Changing a minibinder against a DUF2750 protein

The target was a DUF2750 domain-containing protein from Chitinophagaceae.

Target sequence: MNPEQHAEEQHNLFITQATENGVVWALRSSEGYAVSPSNDYDESEVIPFWSHAEGARALATDEWGAYEVTELPLAEFLETWMLGMQSEDLLVGTNWDAELAGTELEPIELAYEITGKLLETGKDLQLEHFDSLQHFHDQLKQAIEAGGDEDEDEEDDEEEEEEKEKK

Starting minibinder: MEEEEEEEERLRRRRRRLRILYYLMKMIAEGFGVEFDEEEFEGLDVEDEEEIFEFKERILELSGLDDLFRALRERLR

Structure prediction before any mutation:
């Protein structure tokens, strides 16, 4: 199995286990949560999370040896961590291995996947700040679509620009 | 001509990020019971990173989300 397929399988496991168990796991110290440079984007930082405690414990070594494996309720993860991390332009990692390899993605996209899975499987999750899971999910979609941009912005002057380039 | 295209793409990316920030800040403010001044946000200069940062930080502080990342900001500098 190549590394990309393994990372995808671990990401899917994250979604499944987080929605089944209602918790995720992180590495925390008195100074904050563990953060790593992005493997995919220069200048970006990633905070990794795990869908089970043993996954997080595997990375609690060396530089991260002072970090403690910490359980987070899924509602808190979605409503505060994903929104706050997106606001700080941080990426989220899912079920990274001890080599710090794994999927990294936008926090609002992860939140959208998780809430979508909860809705699809009919699992109830009590949110503290938002009216309902469906409403939260819909707001996440709206924010994601704003970042995806409509193609119309790139096409507003294309008629003249394409003619000039073509000659 | 290529310099103008690169600058236009750079501005387009900055505007895209600002649009995401708009929906995100509005979402956070509504969820956490914080006032969100849409006219103030729309008046932000896409190239004034300090102005945008200060708006964002105010929403996060009022929402109680700033504590999560205070230590991270200190390290990232």

All structures and binding outcomes described here were predicted computationally, not measured.

1. Ile20→Tyr + Ile28→Trp + Ala71→Arg + Arg73→Tyr made predicted binding much weaker than in the starting design, which remained the reference for comparison. Tyr20 reached more of the target, and Trp28 traded target Leu83 for Gly84 and Ser87. However, the binder shifted, and both Arg73 and Lys56 lost their salt bridges to target Glu88. The two larger rings may have been hard to accommodate together.

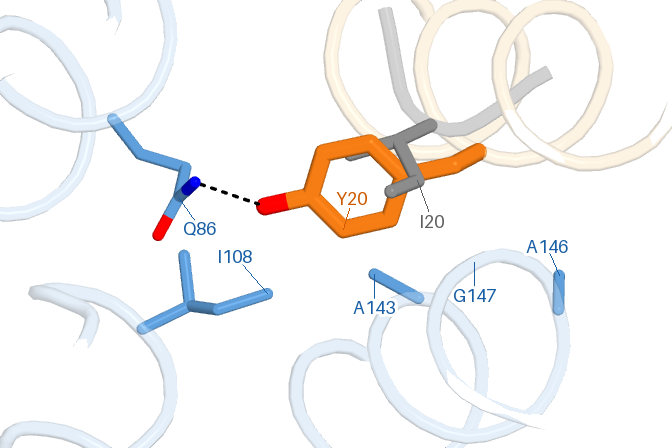
Ile20→Tyr beside target Ile108, Ala143 and Gly147, with the old side chain gray, the new one orange and target residues blue. Each close-up shows one of several predicted models, with close polar atoms joined by dashes; the description keeps to bonds found in a majority of the models.

2. With Arg16→Ala + Tyr23→Leu, the modelled interaction got weaker. Ala16 no longer rested against target Gly147. Tyr23 had covered target Gln142, Ala143 and Ala146, whereas leucine reached only the first two. A broad ring may suit a helix face whose small alanines leave it fairly flat.

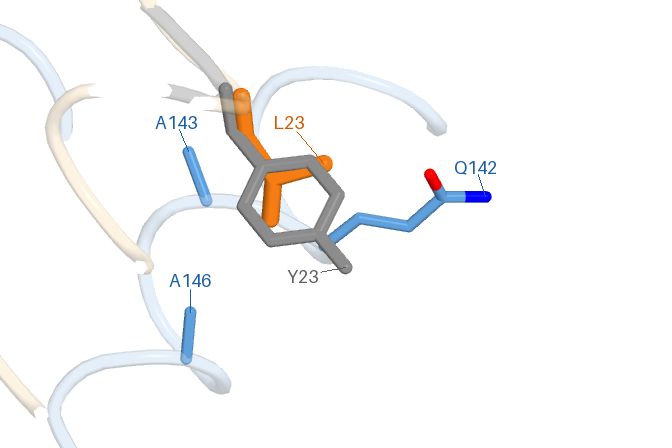
Tyr23→Leu with target Gln142, Ala143 and Ala146.

3. Phe32→Tyr + Leu68→Met + Phe69→Met + Arg73→Tyr left predicted binding about the same. Tyr32 added hydrogen bonds to target Thr80 and the Glu79 backbone, while Met68 kept leucine's partners. Met69 held only Gly84 and Met85 of the wider target patch under phenylalanine, and the bridge from position 73 disappeared. Gains and losses may have cancelled, and the reference stayed.

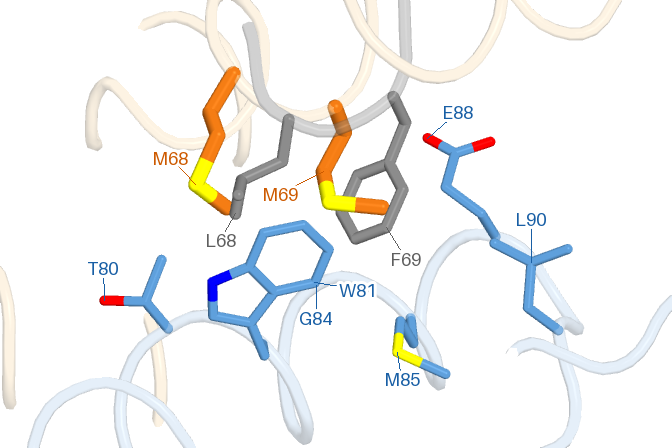
Phe69→Met and Leu68→Met near target Thr80, Trp81, Gly84 and Met85.

4. After Met1→Pro + Arg16→Glu + Ile20→Phe + Lys56→Leu, the modelled interaction was essentially unchanged. Phe20 extended from target Gly147 to Gln86, Ile108 and Ala143, perhaps offsetting Glu16's lost contact and the loss of Lys56's bonds to target Ser87 and Glu88. A ring at position 20 could evidently be tolerated. Position 1 had no lasting contact either way.

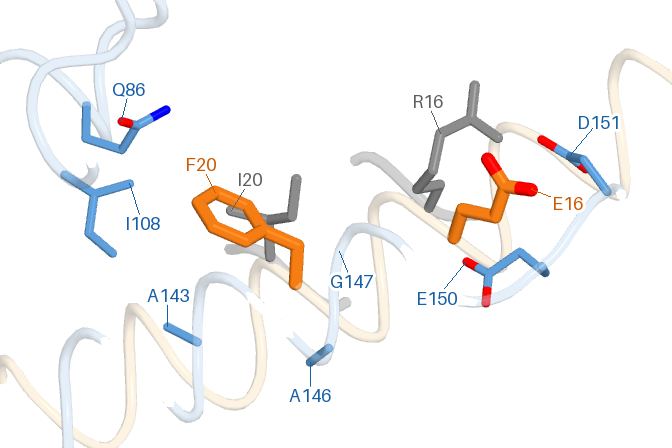
Ile20→Phe and Arg16→Glu near target Gln86, Ile108, Ala143 and Gly147.

5. Predicted binding was far weaker for Arg12→Glu + Met27→Arg + Glu57→Arg + Leu72→Phe. Met27 had nestled among target Leu83, Phe130, Phe136, Gln139 and Leu140. Arg27 touched only Gln139 and Gln142, plausibly because a charge is costly to bury in that oily pocket. The binder docked differently, with Phe72 on the target patch Phe69 had occupied. Removing Glu57's like charge near target Glu88 did not rescue the variant.

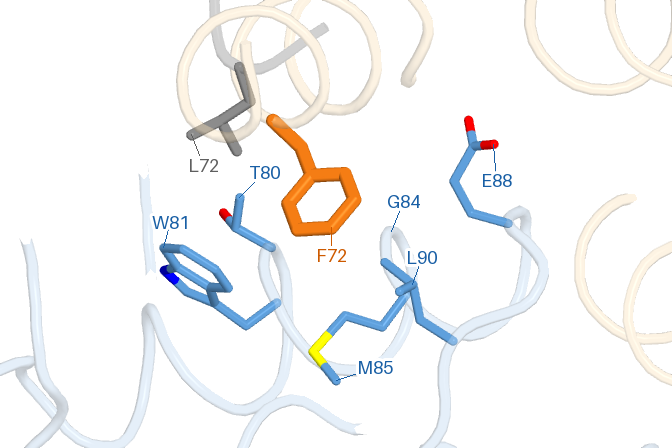
Leu72→Phe near target Trp81, Gly84 and Met85, with the old binder laid onto the new pose.

6. Arg12→Leu + Arg16→Val made little difference to the modelled interaction. Position 12 stayed clear of the target, and Val16 lay against target Gly147 as arginine had. That contact apparently needed no positive charge.

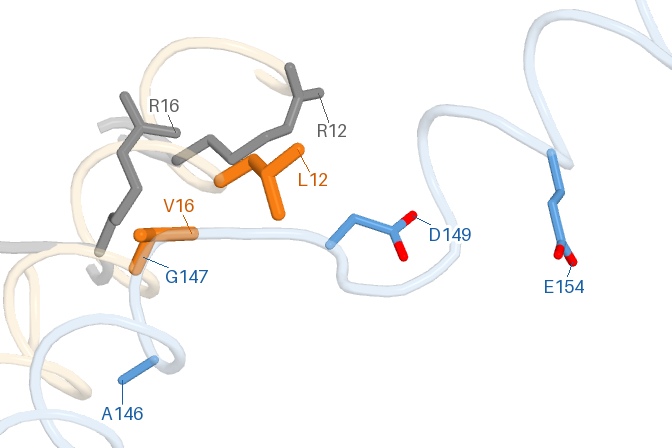
Arg16→Val and Arg12→Leu, shown with target Ala146, Gly147 and Asp149.

7. Leu24→His + Leu76→Phe weakened predicted binding. His24 kept target Gln86 and Ser87 and hydrogen-bonded to the Leu83 backbone, while Phe76 added target Val35 to its contact with Glu45. Elsewhere, Met27 lost target Phe136 and Phe69 lost target Leu90. The new rings may have made local gains at the expense of the overall fit.

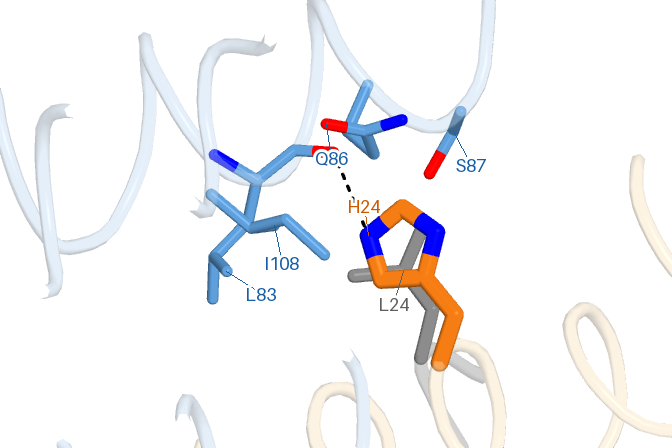
Leu24→His beside target Leu83, Gln86 and Ser87.

8. The modelled interaction got much weaker with Phe32→Leu + Leu65→Ile + Arg75→Asn + Leu76→His. Leu32 still met target His129, but Ile65 and His76 only grazed the surface their leucines had pressed against. Asn75 replaced a salt bridge to target Glu31 with a hydrogen bond to the Gly32 backbone. The binder shifted and Met27 left target Leu83, so loosening the fourth helix may have disturbed the first.

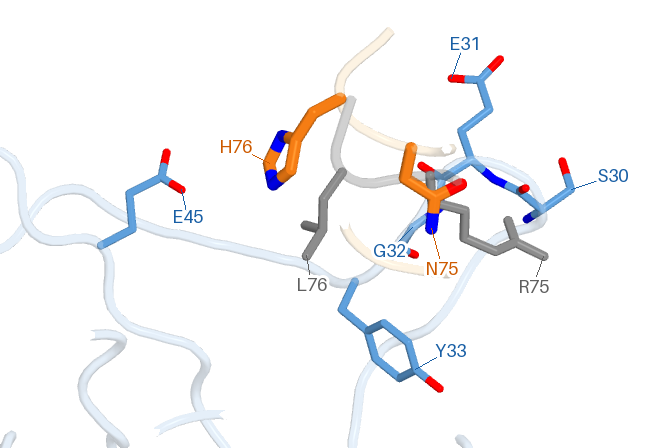
Arg75→Asn and Leu76→His near target Glu31, Gly32 and Glu45, with the old binder laid onto the new pose.

9. For Met1→Leu + Arg19→Val + Phe32→Leu + Leu72→Pro, predicted binding was far weaker. Val19 settled on target Ala146, but position 32 lost target His129, position 72 lost target Val35, and the binder moved. Proline lacks the backbone NH used in helical hydrogen bonding and may have distorted the fourth helix, though Leu32 could also have contributed.

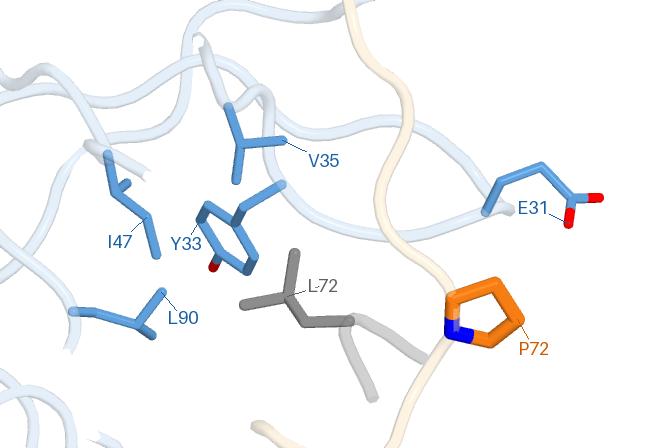
Leu72→Pro with target Tyr33, Val35, Ile47 and Leu90.

10. Arg16→Gln + Ala71→Val left the modelled interaction much as it was. Gln16 added a hydrogen bond to the backbone of target Gly147, and Val71 touched target Gly32, while Phe69 lost target Leu90. Small additions at the interface's edges seemed to count for little.

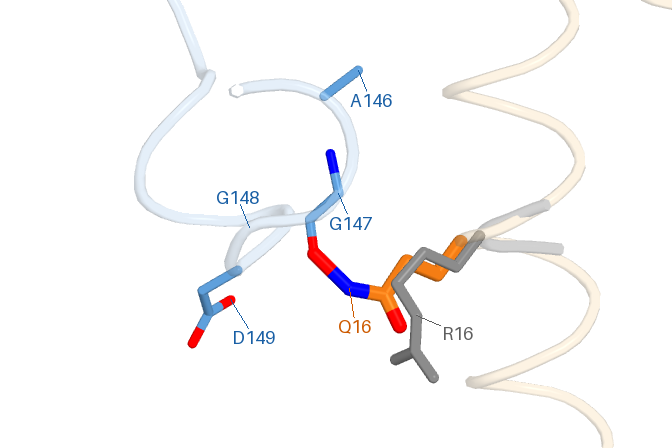
Arg16→Gln beside target Ala146, Gly147 and Gly148.

11. Lys56→Glu + Leu68→His gave weaker predicted binding. Glu56 lost lysine's hydrogen bond to target Ser87 and its bridge to Glu88, putting an acid where a positive charge had been paired. His68 only brushed target Thr80 and Trp81, which leucine had covered. Charge reversal and poorer packing were both plausible causes.

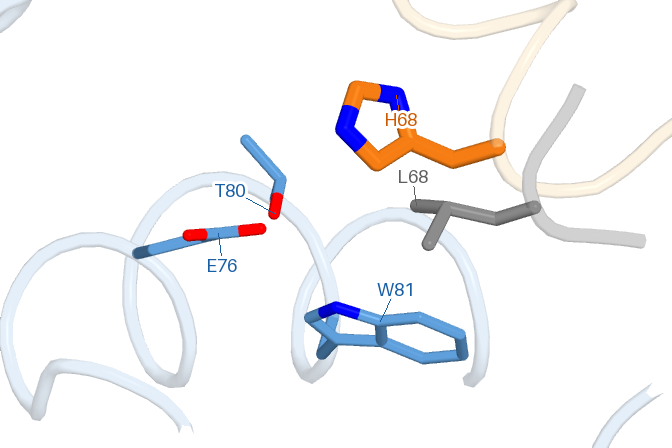
Leu68→His with target Glu76, Thr80 and Trp81.

12. With Leu24→Val + Leu68→Tyr, the modelled interaction got stronger. Tyr68 kept target Thr80 and Trp81 under its ring and hydrogen-bonded to Glu76. Val24 kept target Gln86 but exchanged Ser87 for Leu83. Its shorter side chain may have let the first helix settle, since binder Arg17 now formed salt bridges with target Asp89 and Glu106. Neither change was tested alone, and both were carried forward in the new reference.

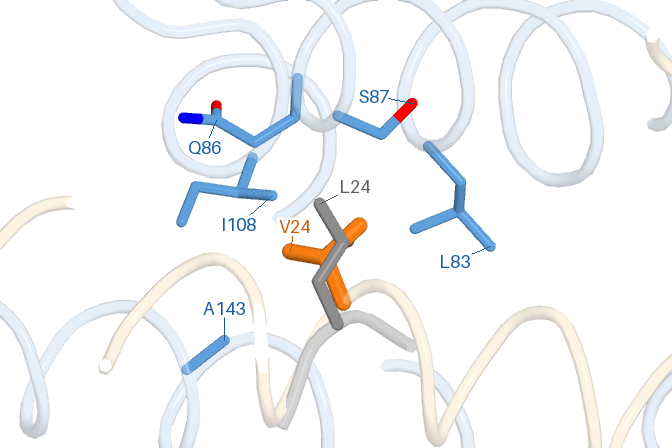
Leu24→Val beside target Leu83, Gln86 and Ser87.

13. Phe32→Tyr + Leu72→Ile produced no clear change in predicted binding, and the reference stayed. Tyr32 retained target His129 and added a hydrogen bond to Thr80. Ile72 lay against target Leu90, just as leucine did in this reference, so the two isomers seemed interchangeable here.

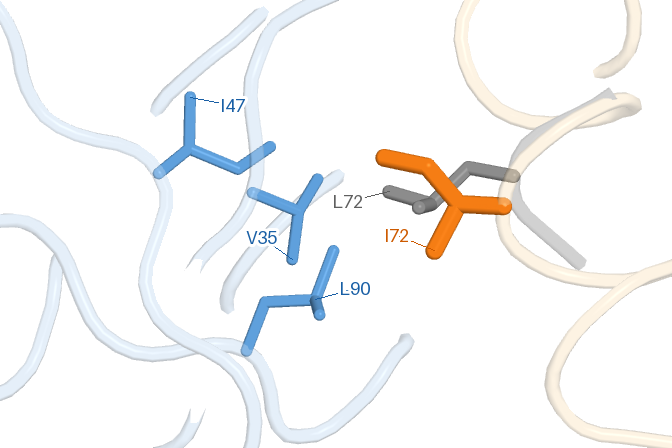
Leu72→Ile with target Val35, Ile47 and Leu90.

14. The modelled interaction held level with Lys56→Arg + Ala71→Pro, so the pair was not adopted. Lys56 had hydrogen-bonded to the backbone of target Ser87, whereas Arg56 leaned on that residue and bridged to Glu88. Pro71, like alanine, scarcely reached target Glu31, and binder Arg75 gained a hydrogen bond to the target's Tyr33 backbone. Proline was tolerated here despite its helical setting.

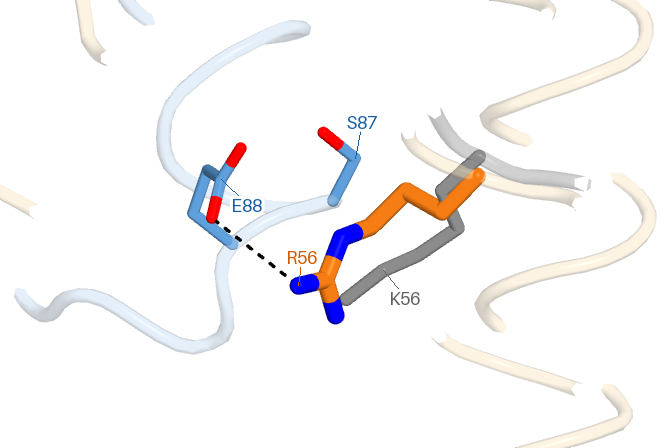
Lys56→Arg with target Ser87 and Glu88.

15. Predicted binding was weaker after Phe32→Tyr + Leu60→Arg. Tyr32 again bonded to target Thr80, but Arg60 made no lasting contact where leucine had skimmed target Ser87 and Glu88. Binder Leu65 and Phe69 also lost target Thr80 and Met85, respectively. Since Tyr32 had been tolerated in variants 3 and 13, Arg60 was the likelier cause.

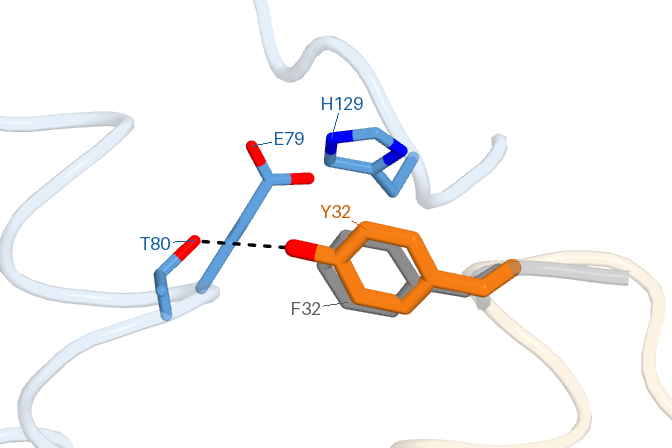
Phe32→Tyr with target Glu79, Thr80 and His129.

16. Phe32→Tyr + Lys56→Arg + Ala71→Pro + Leu72→Ile strengthened the modelled interaction, and all four changes entered the reference. Tyr32 now bonded to both target Thr80 and the Glu79 backbone, and Arg56 added packing to the hydrogen bond with target Ser87. Pro71 and Ile72 made only glancing contact. Elsewhere, binder Glu30 gained target His135, Leu60 gained Glu88, and Arg75 gained the Tyr33 backbone. The pairs from variants 13 and 14 had each been neutral, suggesting that small effects added up.

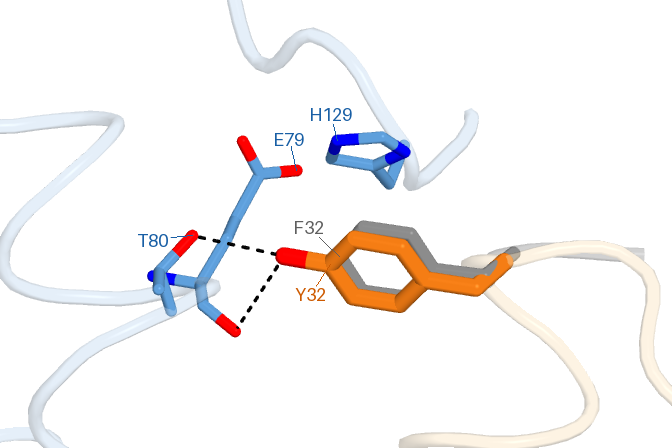
Phe32→Tyr beside target Glu79, Thr80 and His129.

17. Tyr22→His + Leu60→Arg made predicted binding much weaker. Arg60 kept leucine's contact with target Glu88, added a salt bridge to it and bonded to the Ser87 backbone. Yet binder Val24 lost target Leu83 and Ser87, and Arg56 stopped packing against Ser87. Position 22 had no lasting target contact in either form. The contacts did not fully explain so large a drop, and either replaced residue may have supported the binder's own fold.

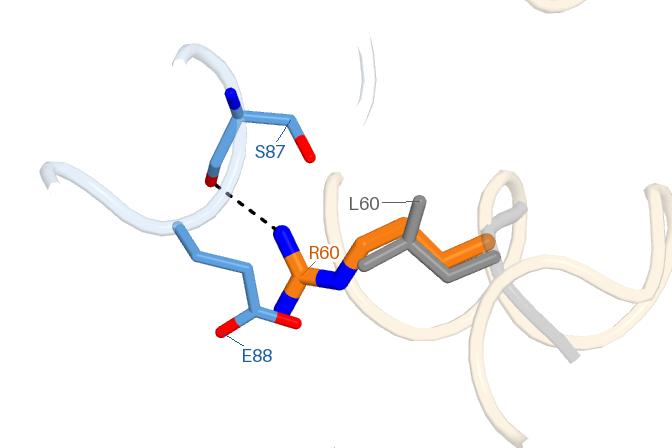
Leu60→Arg with target Ser87 and Glu88.

18. With Met27→Phe + Gly31→Glu + Tyr32→Asn + Arg75→Trp, the modelled interaction got far weaker. Phe27 lost target Leu83, Phe136 and Leu140, suggesting that a rigid ring fitted the pocket less well than flexible methionine. Glu31 of the binder gave up glycine's backbone bond to target His129, bonding to His135 but approaching the like-charged Asp131. Asn32 lost tyrosine's contacts, Trp75 replaced backbone hydrogen bonds with packing on target Gly32 and Tyr33, and the binder shifted.

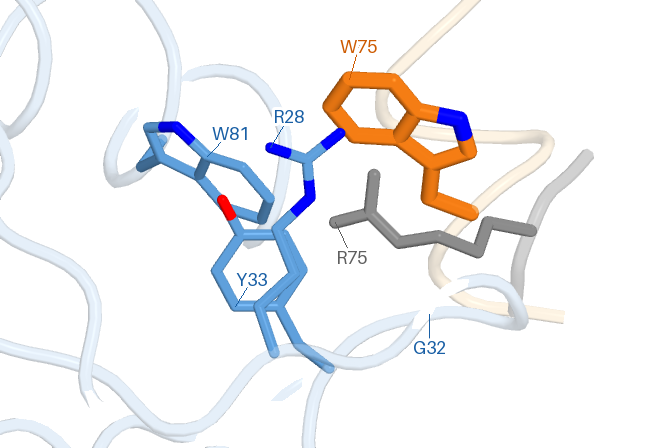
Arg75→Trp near target Gly32 and Tyr33, with the old binder laid onto the new pose.

The best design overall was variant 16, carrying Leu24→Val + Phe32→Tyr + Lys56→Arg + Leu68→Tyr + Ala71→Pro + Leu72→Ile. Its predicted binding was stronger than the starting design's, and its interface was modelled with confidence.

Final minibinder: MEEEEEEEERLRRRRRRLRILYYVMKMIAEGYGVEFDEEEFEGLDVEDEEEIFEFRERILELSGLDDYFRPIRERLR

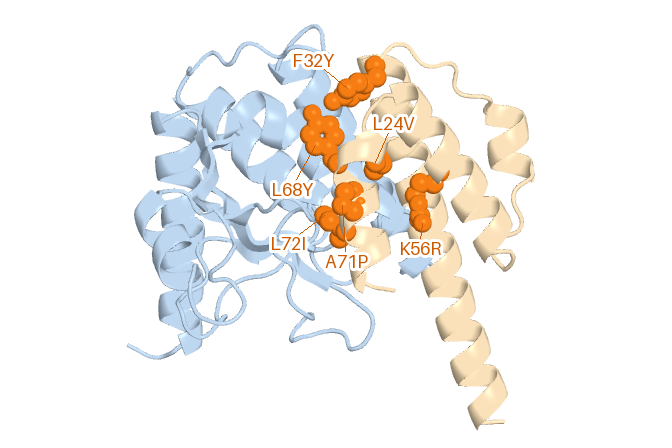
The final complex, with the target pale blue, the binder pale orange and side chains that differ from the start as orange spheres.

On the binder's first helix, the predictions favored flexible, nonpolar Met27 in the pocket formed by target Leu83, Phe130, Phe136 and Leu140. Around it, they favored a broad ring at 23 over target Ala143 and Ala146, compact Val24 near Leu83, glycine at 31 beside His129, and an aromatic at 32, where tyrosine could also bond to Thr80. Arg17 paired with target Asp89 and Glu106, while position 16 accepted varied side chains.

On the third and fourth helices, they favored Tyr68 and Phe69 over the target's Thr80–Met85 stretch, leucine at 60, 65 and 76, and leucine or isoleucine at 72. Positive side chains at 56, 73 and 75 suited the surface around target Glu88 and Glu31, although those at 56 and 73 could be lost in otherwise neutral variants.

The predictions disfavored variants with arginine or phenylalanine at 27, leucine or asparagine at 32, histidine at 24 or 68, glutamate at 56, arginine at 60, or proline at 72. Because changes came in groups, individual blame remained an inference. Across variants, a new hydrogen bond or salt bridge was a poor trade when the surrounding packing slipped.